Redesigning a minibinder against ribosomal protein uS8

The target is small ribosomal subunit protein uS8 from Candidatus Woykebacteria, possibly a single domain of it.

Target sequence: MISDPIADMLTTIKNGYMAKKEVVRVPSSEFKKKLLKKLVDLEYIKSVIVDDSGKKIDIELLYRNSSPGIVRVKRISKPSLRVYVSKKRLPKVSLLSTIILSTPAGLLTAFEARGKGVGGEVICEVW

Starting binder sequence: GEEEEELEELKELEEEYEAFLKELKRRLKEGGSPSQMRFMLRRQLRQVKMYLKWLREQIEEREKEAQ

Here is the predicted structure of the unmutated complex.
């Protein structure tokens, strides 16, 4: 079995929303911090706090009129099979979802990547 | 040259994002949409507006450099 801590975190967040939790907790890593910060900026989660030990991240979930911030997640690039796209093959934008890529310019949405003219590893899609 | 092609690509992208923004606004004005869908559309609207503002700034910078 190949470990996928990013998929585990995304599943924990989705399950937290399905259970109507206010906060979920995941193990900390630098990449998770960057991805979670992006999700805060995109209004998919409310906030993140690394605990005093630095080993865990508390993720405050976002609700608007009882509507959860995330209803679906899709892990795209996995340790077992990485998915990279060039700028010309960037995913088409959607009205209801956001695709996040890891690029030389940092974590970008497909919108941002198209504007910056970069491709990268397609990390996930969130709704 | 290459700079002129990049600028034209950015302008085409601006037109695409403006059309996307217009469609988002249209969907929000229809009424009758579920609360969840309206939340998702409003969130996307804010993001597209921010990206479009950034994109317009990039176009302006490149137009100045071409002078």
């Amino acid at each position: 079995m190949i470990s996928d801590p990013i998929a585990d975190m995304l599943t924990t967040i989705k399950n937290g929303y399905m259970a109507k939790k206010e906060v979920v907790r995941v193990p900390s890593s630098e990449f998770k911090k960057k991805l979670l910060k992006k999700l805060v900026d995109l209004e998919y989660i409310k906030s993140v706090i690394v605990d005093d030990s630095g080993k865990k991240i508390d993720i405050e979930l976002l609700y608007r009129n009882s509507s959860p911030g995330i209803v679906r997640v899709k892990r795209i690039s996995k340790p077992s099979l990485r998915v990279y796209v060039s700028k010309k093959r960037l995913p088409k934008v959607s009205l209801l979802s956001t695709i996040i890529l890891s690029t030389p310019a940092g974590l970008l949405t497909a919108f941002e990547a198209r504007g910056k003219g970069v491709g990268g590893e397609v990390i996930c899609e969130v709704w | 040259g290459e700079e002129e092609e990049e600028l034209e690509e950015l302008k085409e992208l601006e037109e695409e994002y403006e059309a996307f923004l217009k469609e988002l606004k249209r969907r929000l004005k229809e009424g009758g949409s579920p609360s969840q869908m309206r939340f998702m559309l409003r969130r996307q609207l804010r993001q597209v507006k921010m990206y479009l503002k950034w994109l317009r700034e990039q176009i302006e910078e490149r137009e100045k450099e071409a002078q």

All structures and binding effects described here are predicted by computer, not measured in a laboratory.

The first variant combines L10N, F20I and L24V in the binder's first helix. The predicted verdict is greatly reduced binding relative to the starting design, our initial incumbent. The binder's Phe20 spreads its ring over the target's Val93, Ser94, Leu95 and Phe111, whereas isoleucine reaches only Val93. The binder's positions 10 and 24 keep their contacts, so losing the ring's coverage of this largely nonpolar patch is the likeliest cause, though it is not isolated.

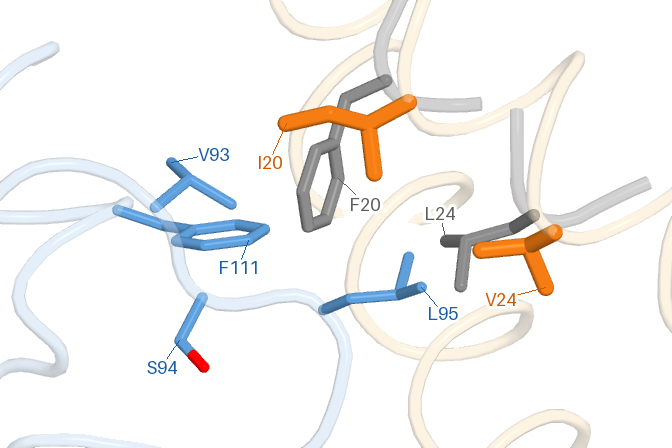
F20I and L24V beside the target's Val93, Ser94, Leu95 and Phe111, with old side chains gray, new ones orange and target residues blue. Throughout, dashed lines are the polar contacts of just the one model drawn; a bond that most other predictions lack is treated as absent in the text.

Next come L24W, R43Y and Q47V, whose predicted outcome for target engagement is a large loss. No reliable complex emerges, so only the old contacts can guide us. In the second helix, the binder's Arg43 hydrogen-bonds to the backbone of the target's Glu43 and Gly69, a role that tyrosine probably cannot copy. Tryptophan also adds bulk beside the target's Leu95, and valine shortens the side chain facing its Leu42.

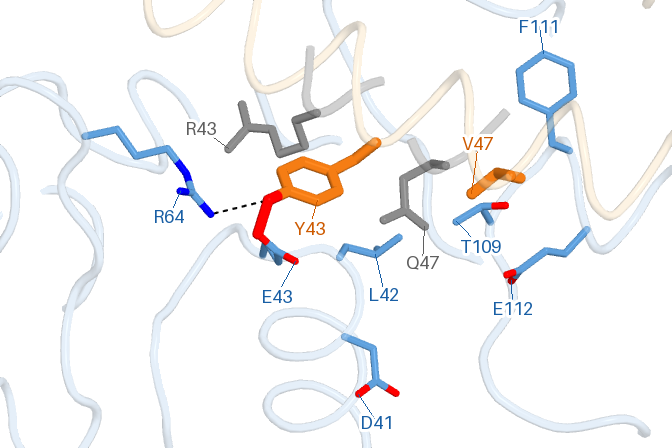
R43Y and Q47V with the target's Leu42, Glu43, Arg64 and Phe111.

The E23N, R43Y and Q44M variant is predicted to bind far less avidly than the incumbent. Its placement is also uncertain. Besides giving up Arg43, the binder loses Gln44, whose amide hydrogen-bonds to the target's Thr98 and to the backbone of Ser94 and Ser97. Methionine has similar reach but cannot stand in for that polar group. E23N additionally shortens a side chain resting on the target's Leu95.

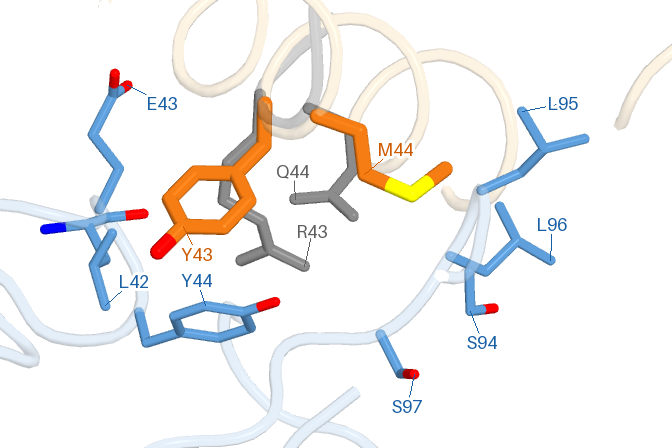
R43Y and Q44M, laid onto the earlier design's pose, with the target's Glu43, Tyr44, Ser94 and Ser97.

When you put L24Q, M40L and L41E into the binder, predicted affinity falls sharply. The model cannot settle on a binding arrangement. Originally the binder's Leu24 meets the target's Leu95, while its Met40 and Leu41 cover the target's Leu96, with Met40 also reaching Trp127. Bringing an amide and a negative charge to these greasy side chains is plausibly costly, although the three effects cannot be separated.

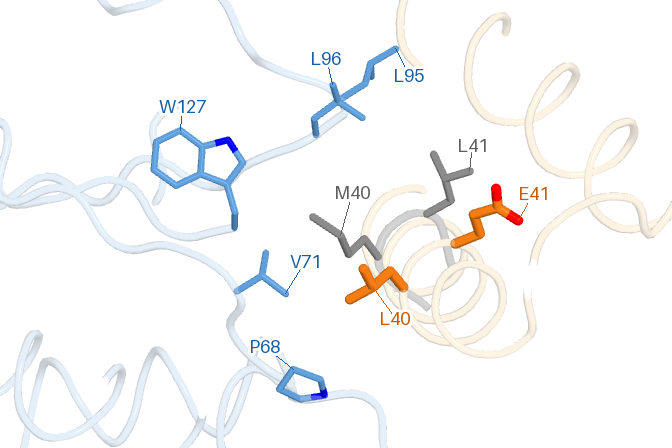
M40L and L41E near the target's Leu95, Leu96 and Trp127.

The computed verdict on Q44D alone is much weaker binding. No dependable pose remains, and here a single substitution is responsible. Aspartate is shorter than glutamine, carries a charge and normally cannot donate a hydrogen bond from its side chain. It probably fails to reproduce the network that the binder's Gln44 makes with the target's Ser94, Ser97 and Thr98.

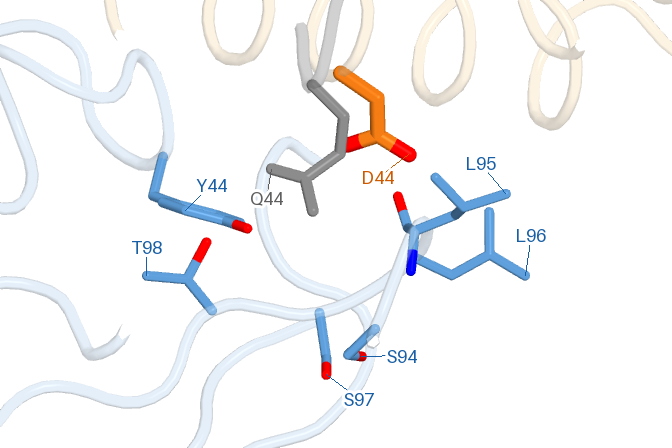
Q44D with the target's loop from Ser94 to Ser97 and the adjoining Thr98.

For L13Q, R46F and Q47E together, the predicted outcome is a large loss of engagement. The new contacts cannot be read with confidence. Phenylalanine removes the charge behind the salt bridge between the binder's Arg46 and the target's Glu43, while Q47E adds an acid near the same acidic stretch. L13Q makes the contact with the target's Arg114 more polar. Any of these could contribute.

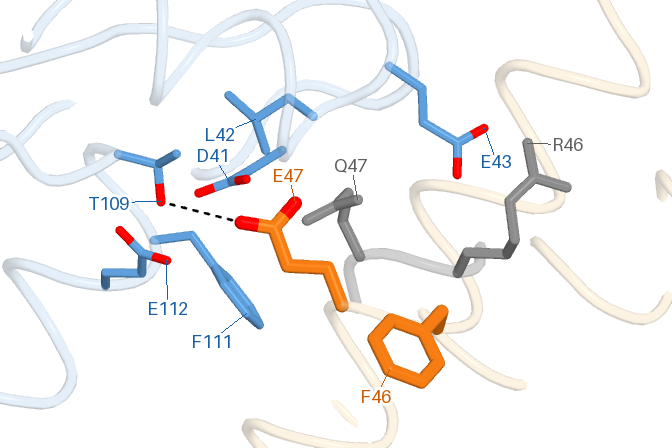
Q47E and R46F beside the target's Asp41, Leu42 and Glu43.

The L10F, E16N and Y17W variant is expected to bind much less avidly than the incumbent, and it yields no trustworthy complex. Neutral asparagine cannot keep the salt bridge from the binder's Glu16 to the target's Arg114. The binder's Tyr17 lies against the target's Phe111 and hydrogen-bonds to its backbone, a fit that tryptophan may disrupt. L10F enlarges a residue that only grazed the target's Gly115.

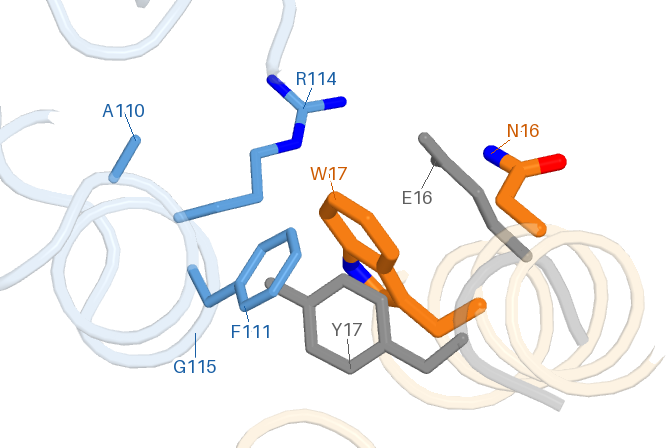
Y17W and E16N with the target's Phe111, Arg114 and Gly115.

When you introduce R46Y by itself, predicted affinity falls. The binder's Arg46 forms a salt bridge with the target's Glu43, but tyrosine merely brushes that residue. Arginine does sit near a like charge, the target's Arg64, yet the result suggests that keeping the bridge is worth more than relieving that repulsion.

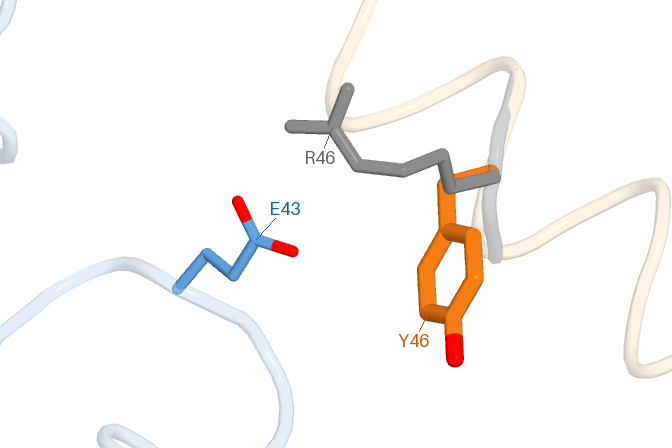
R46Y beside the target's Glu43.

The predicted verdict on Q36D, M40F and L41M is greatly reduced binding. The binder finds no well-defined position. Its Gln36 had hydrogen-bonded to the target's Ser67 and the backbone of Pro68, which the shorter aspartate may be unable to do. A rigid phenylalanine may also fit the target's Leu96 and Trp127 less well than flexible methionine, and L41M reshapes the neighboring contact.

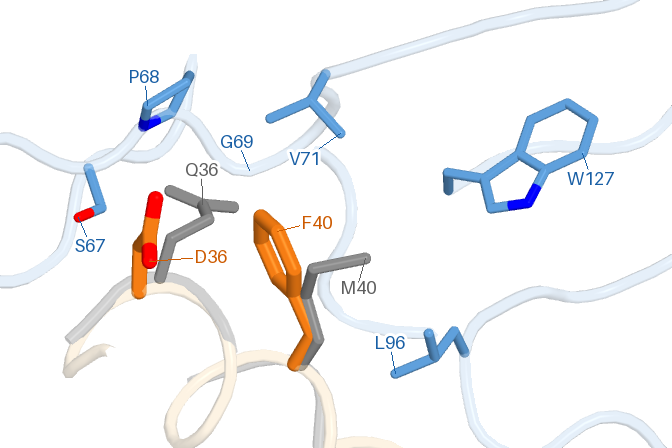
M40F and Q36D with the target's Ser67, Pro68, Val71, Leu96 and Trp127.

The computed outcome of L13V for target engagement is an improvement. Valine at this first-helix position lies against the target's Arg114 just as leucine did, and the binder's Phe39 loses its contact with the target's Ser67. The contacts do not explain the gain. L13V is carried forward in the new incumbent.

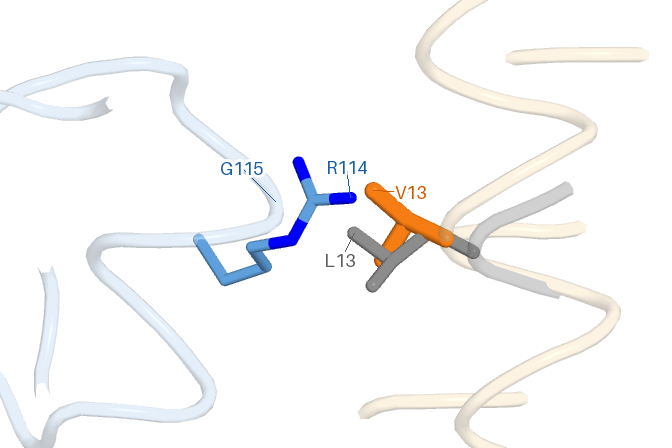
L13V next to the target's Arg114 and Gly115.

The variant adding L24A, Q47N and Y51F is predicted to bind more avidly than the incumbent. The binder's Asn47 keeps contact with the target's Leu42 and adds a hydrogen bond to its backbone, perhaps because the shorter amide is better placed. Phe51, lacking tyrosine's hydroxyl, retains the target's Phe111, Glu112 and Gly115 and also reaches Lys116. Ala24 largely withdraws from the target's Leu95.

Nearby, the binder's Arg46 gains a hydrogen bond to the backbone of the target's Asp41 and no longer sits close to Arg64. The binder's Tyr17 picks up the target's Val93, while its Phe20 lets go of Phe111. No single substitution can be credited, and all three join L13V in the incumbent.

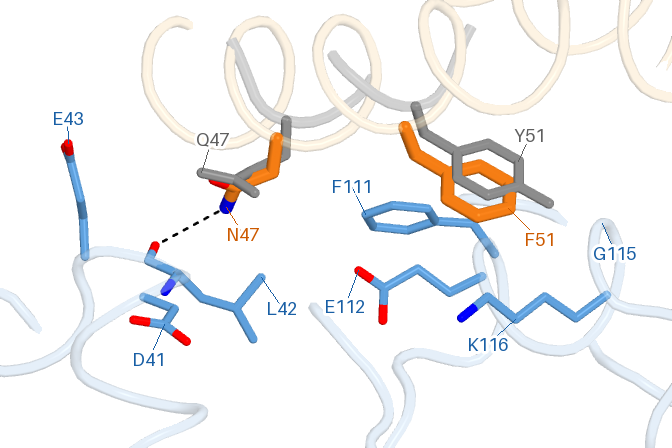
Y51F and Q47N with the target's Asp41, Leu42, Phe111, Glu112, Gly115 and Lys116.

When you put E9Y, L10K and G31A into this binder, predicted affinity holds about steady. Near the start of the first helix, Tyr9 gains contact with the target's Arg114 and a hydrogen bond to its backbone, and Lys10 bonds to the backbone of the target's Gly115. Ala31, in the binder's loop, makes no lasting contact. Bonds at the edge of an interface may only replace bonds to water, which could explain the lack of benefit. The incumbent stays.

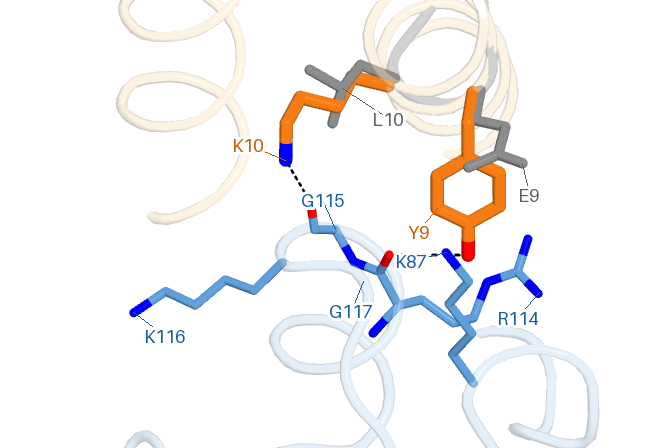
E9Y and L10K near the target's Arg114 and Gly115.

The predicted verdict on E9S, E23D and F39W is essentially unchanged binding. Tryptophan extends the reach of the binder's Phe39 from the target's Arg64, Ser67 and Gly69 to Leu62, Tyr63 and Pro68 as well. However, the binder's Gln36 stops resting against Pro68, its Asp23 hardly reaches the target's Leu95, and Ser9 makes no stable contact. Gains and losses may cancel, and none of these substitutions is kept.

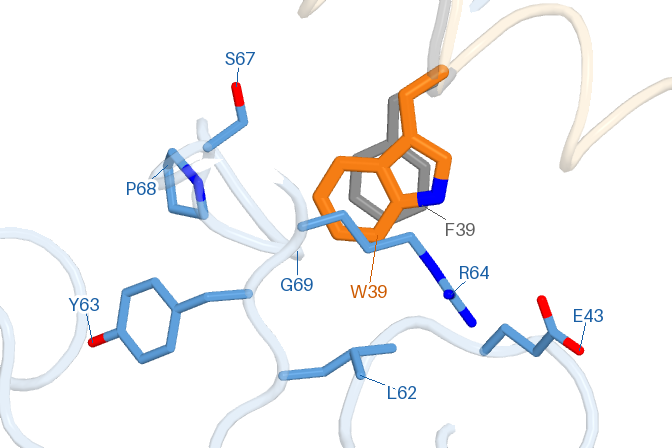
F39W against the target's Leu62, Tyr63, Arg64, Ser67, Pro68 and Gly69.

The predicted outcome of Y17W on its own is a large loss of engagement. Tryptophan still touches the target's Phe111 and reaches Gly115, but it gives up Val93 and the hydrogen bond to the Phe111 backbone. A new salt bridge from the binder's Glu9 to the target's Lys87 does not compensate. The site seems to need tyrosine's particular pairing of ring and hydroxyl.

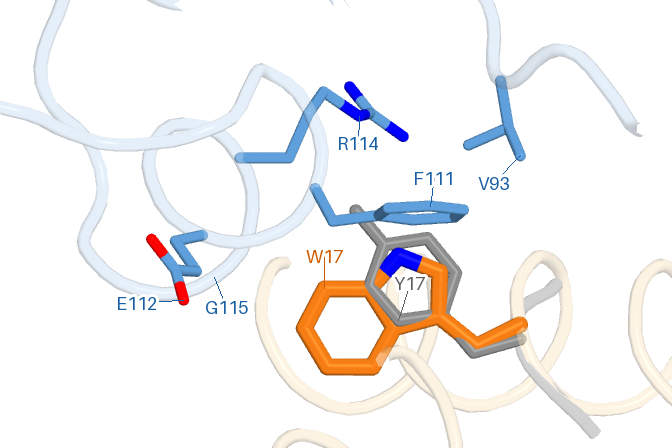
Y17W with the target's Val93, Phe111, Arg114 and Gly115.

The R27I variant is expected to bind about as well as the incumbent. The binder's Arg27, late in the first helix, leans on the target's Leu95, while the shorter isoleucine scarcely reaches it. This contact apparently contributes little, and arginine is retained.

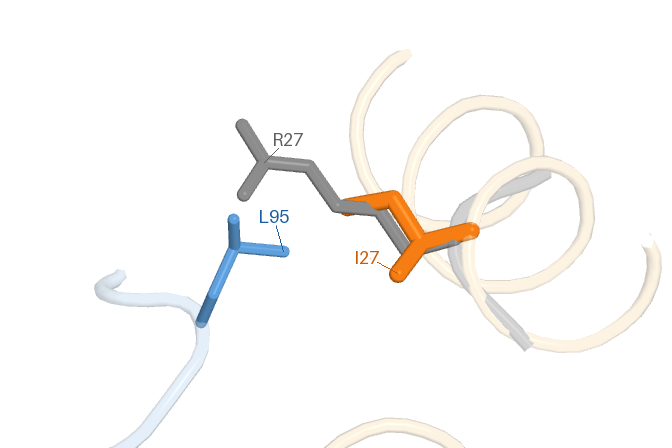
R27I near the target's Leu95.

When you make Y17D, K29R and K53R, predicted affinity drops steeply. The binder's positions 29 and 53 have no steady contact before or after, which points to position 17. Aspartate there loses the target's Phe111 entirely and only skims Val93. Together with Y17W, this suggests that neither a larger ring nor a small acid can replace tyrosine.

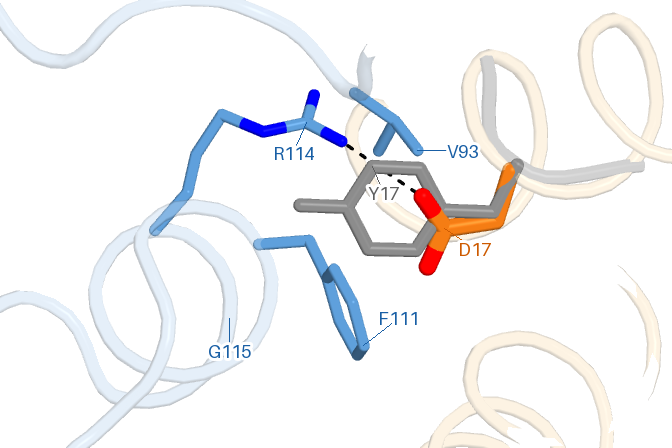
Y17D with the target's Val93 and Phe111.

The computed verdict on F20L, F39W and V48L is much weaker binding. The binder's Leu20 keeps the target's Val93 and Leu95 but loses Ser94, and its Leu48 touches Phe111 as valine did. The binder's Tyr17 also slips off Val93, and its Phe51 off Lys116. Trp39 makes the same contacts as in the earlier, neutral combination, so suspicion falls on the lost ring at 20, the added bulk at 48, or both.

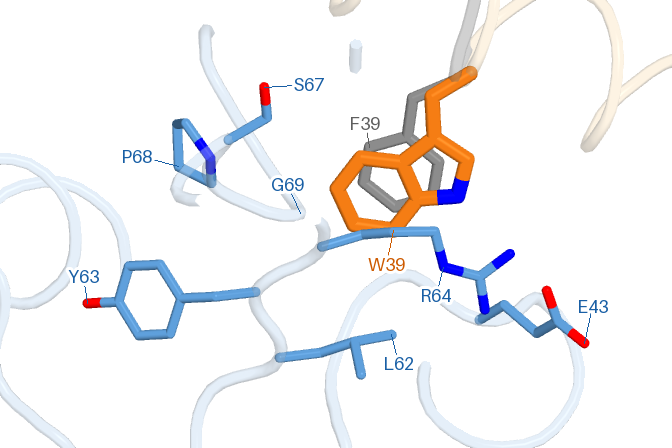
F39W with the target's Leu62, Tyr63, Arg64, Ser67, Pro68 and Gly69.

For F51W, the predicted outcome for engagement is a loss. Tryptophan adds a hydrogen bond to the backbone of the target's Phe111, but loses Gly115, and the binder's Tyr17 no longer meets the target's Val93. The larger ring may disturb how the two binder helices sit together on the target, at a cost that outweighs the new bond.

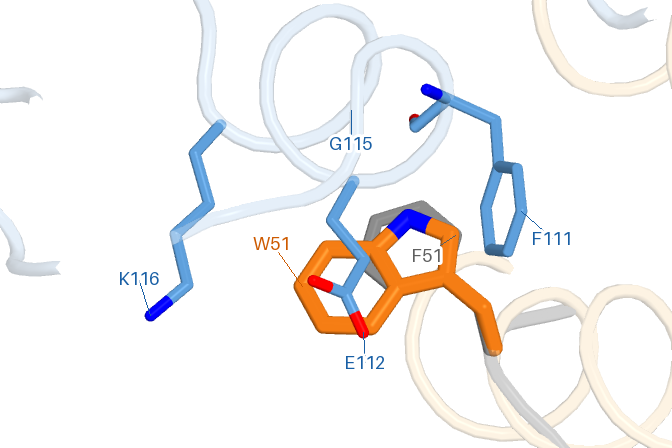
F51W with the target's Phe111, Glu112, Gly115 and Lys116.

The E60R variant is predicted to bind about as well as the incumbent. Neither side chain at this position, far along the second helix, makes a steady target contact, which probably explains why reversing the charge matters so little. The substitution is not kept.

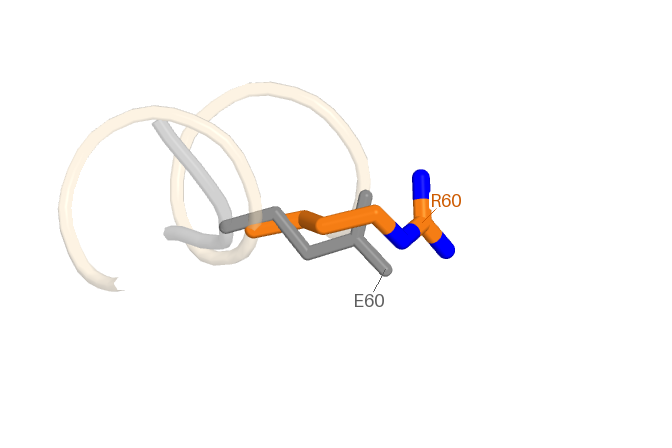
E60R, with no target residue close enough to be drawn.

The best design overall carries L13V, L24A, Q47N and Y51F. It is predicted to bind far better than the starting design, and its interface is modelled with confidence.

Final binder sequence: GEEEEELEELKEVEEEYEAFLKEAKRRLKEGGSPSQMRFMLRRQLRNVKMFLKWLREQIEEREKEAQ

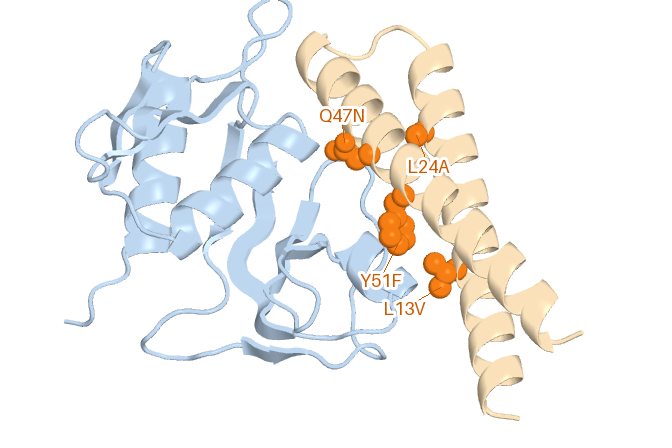
The whole final complex, with the target pale blue, the binder pale orange and the side chains that differ from the start as orange spheres.

Against this target, the predictions favor well-fitted nonpolar side chains around Val93, Leu95, Leu96 and Phe111. On the binder, that means tyrosine at 17, with its backbone hydrogen bond, and phenylalanine at 20, supported by Met40, Leu41 and Val48. Phenylalanine at 51 suits the target's helix from Phe111 to Lys116, and valine is preferred to leucine at 13.

They also favor precisely placed polar groups. The binder needs an amide at Gln44 for the target's Ser94, Ser97 and Thr98, and a positive charge at Arg46 for the target's Glu43. The binder's Gln36, Arg43 and Asn47 bond to target backbone, and its Glu16 pairs with the target's Arg114, although these were changed only in combinations, as were positions 20, 40, 41 and 48.

The predictions argue against tryptophan at binder positions 17 and 51, aspartate at 44, tyrosine at 46 and, less directly, acids facing the target's nonpolar patches. Binder positions 27 and 60 tolerate the changes tried, and the variants adding contacts at 9, 10 and 39 bring no net predicted gain, so fit at the central positions appears to matter more than a wider footprint.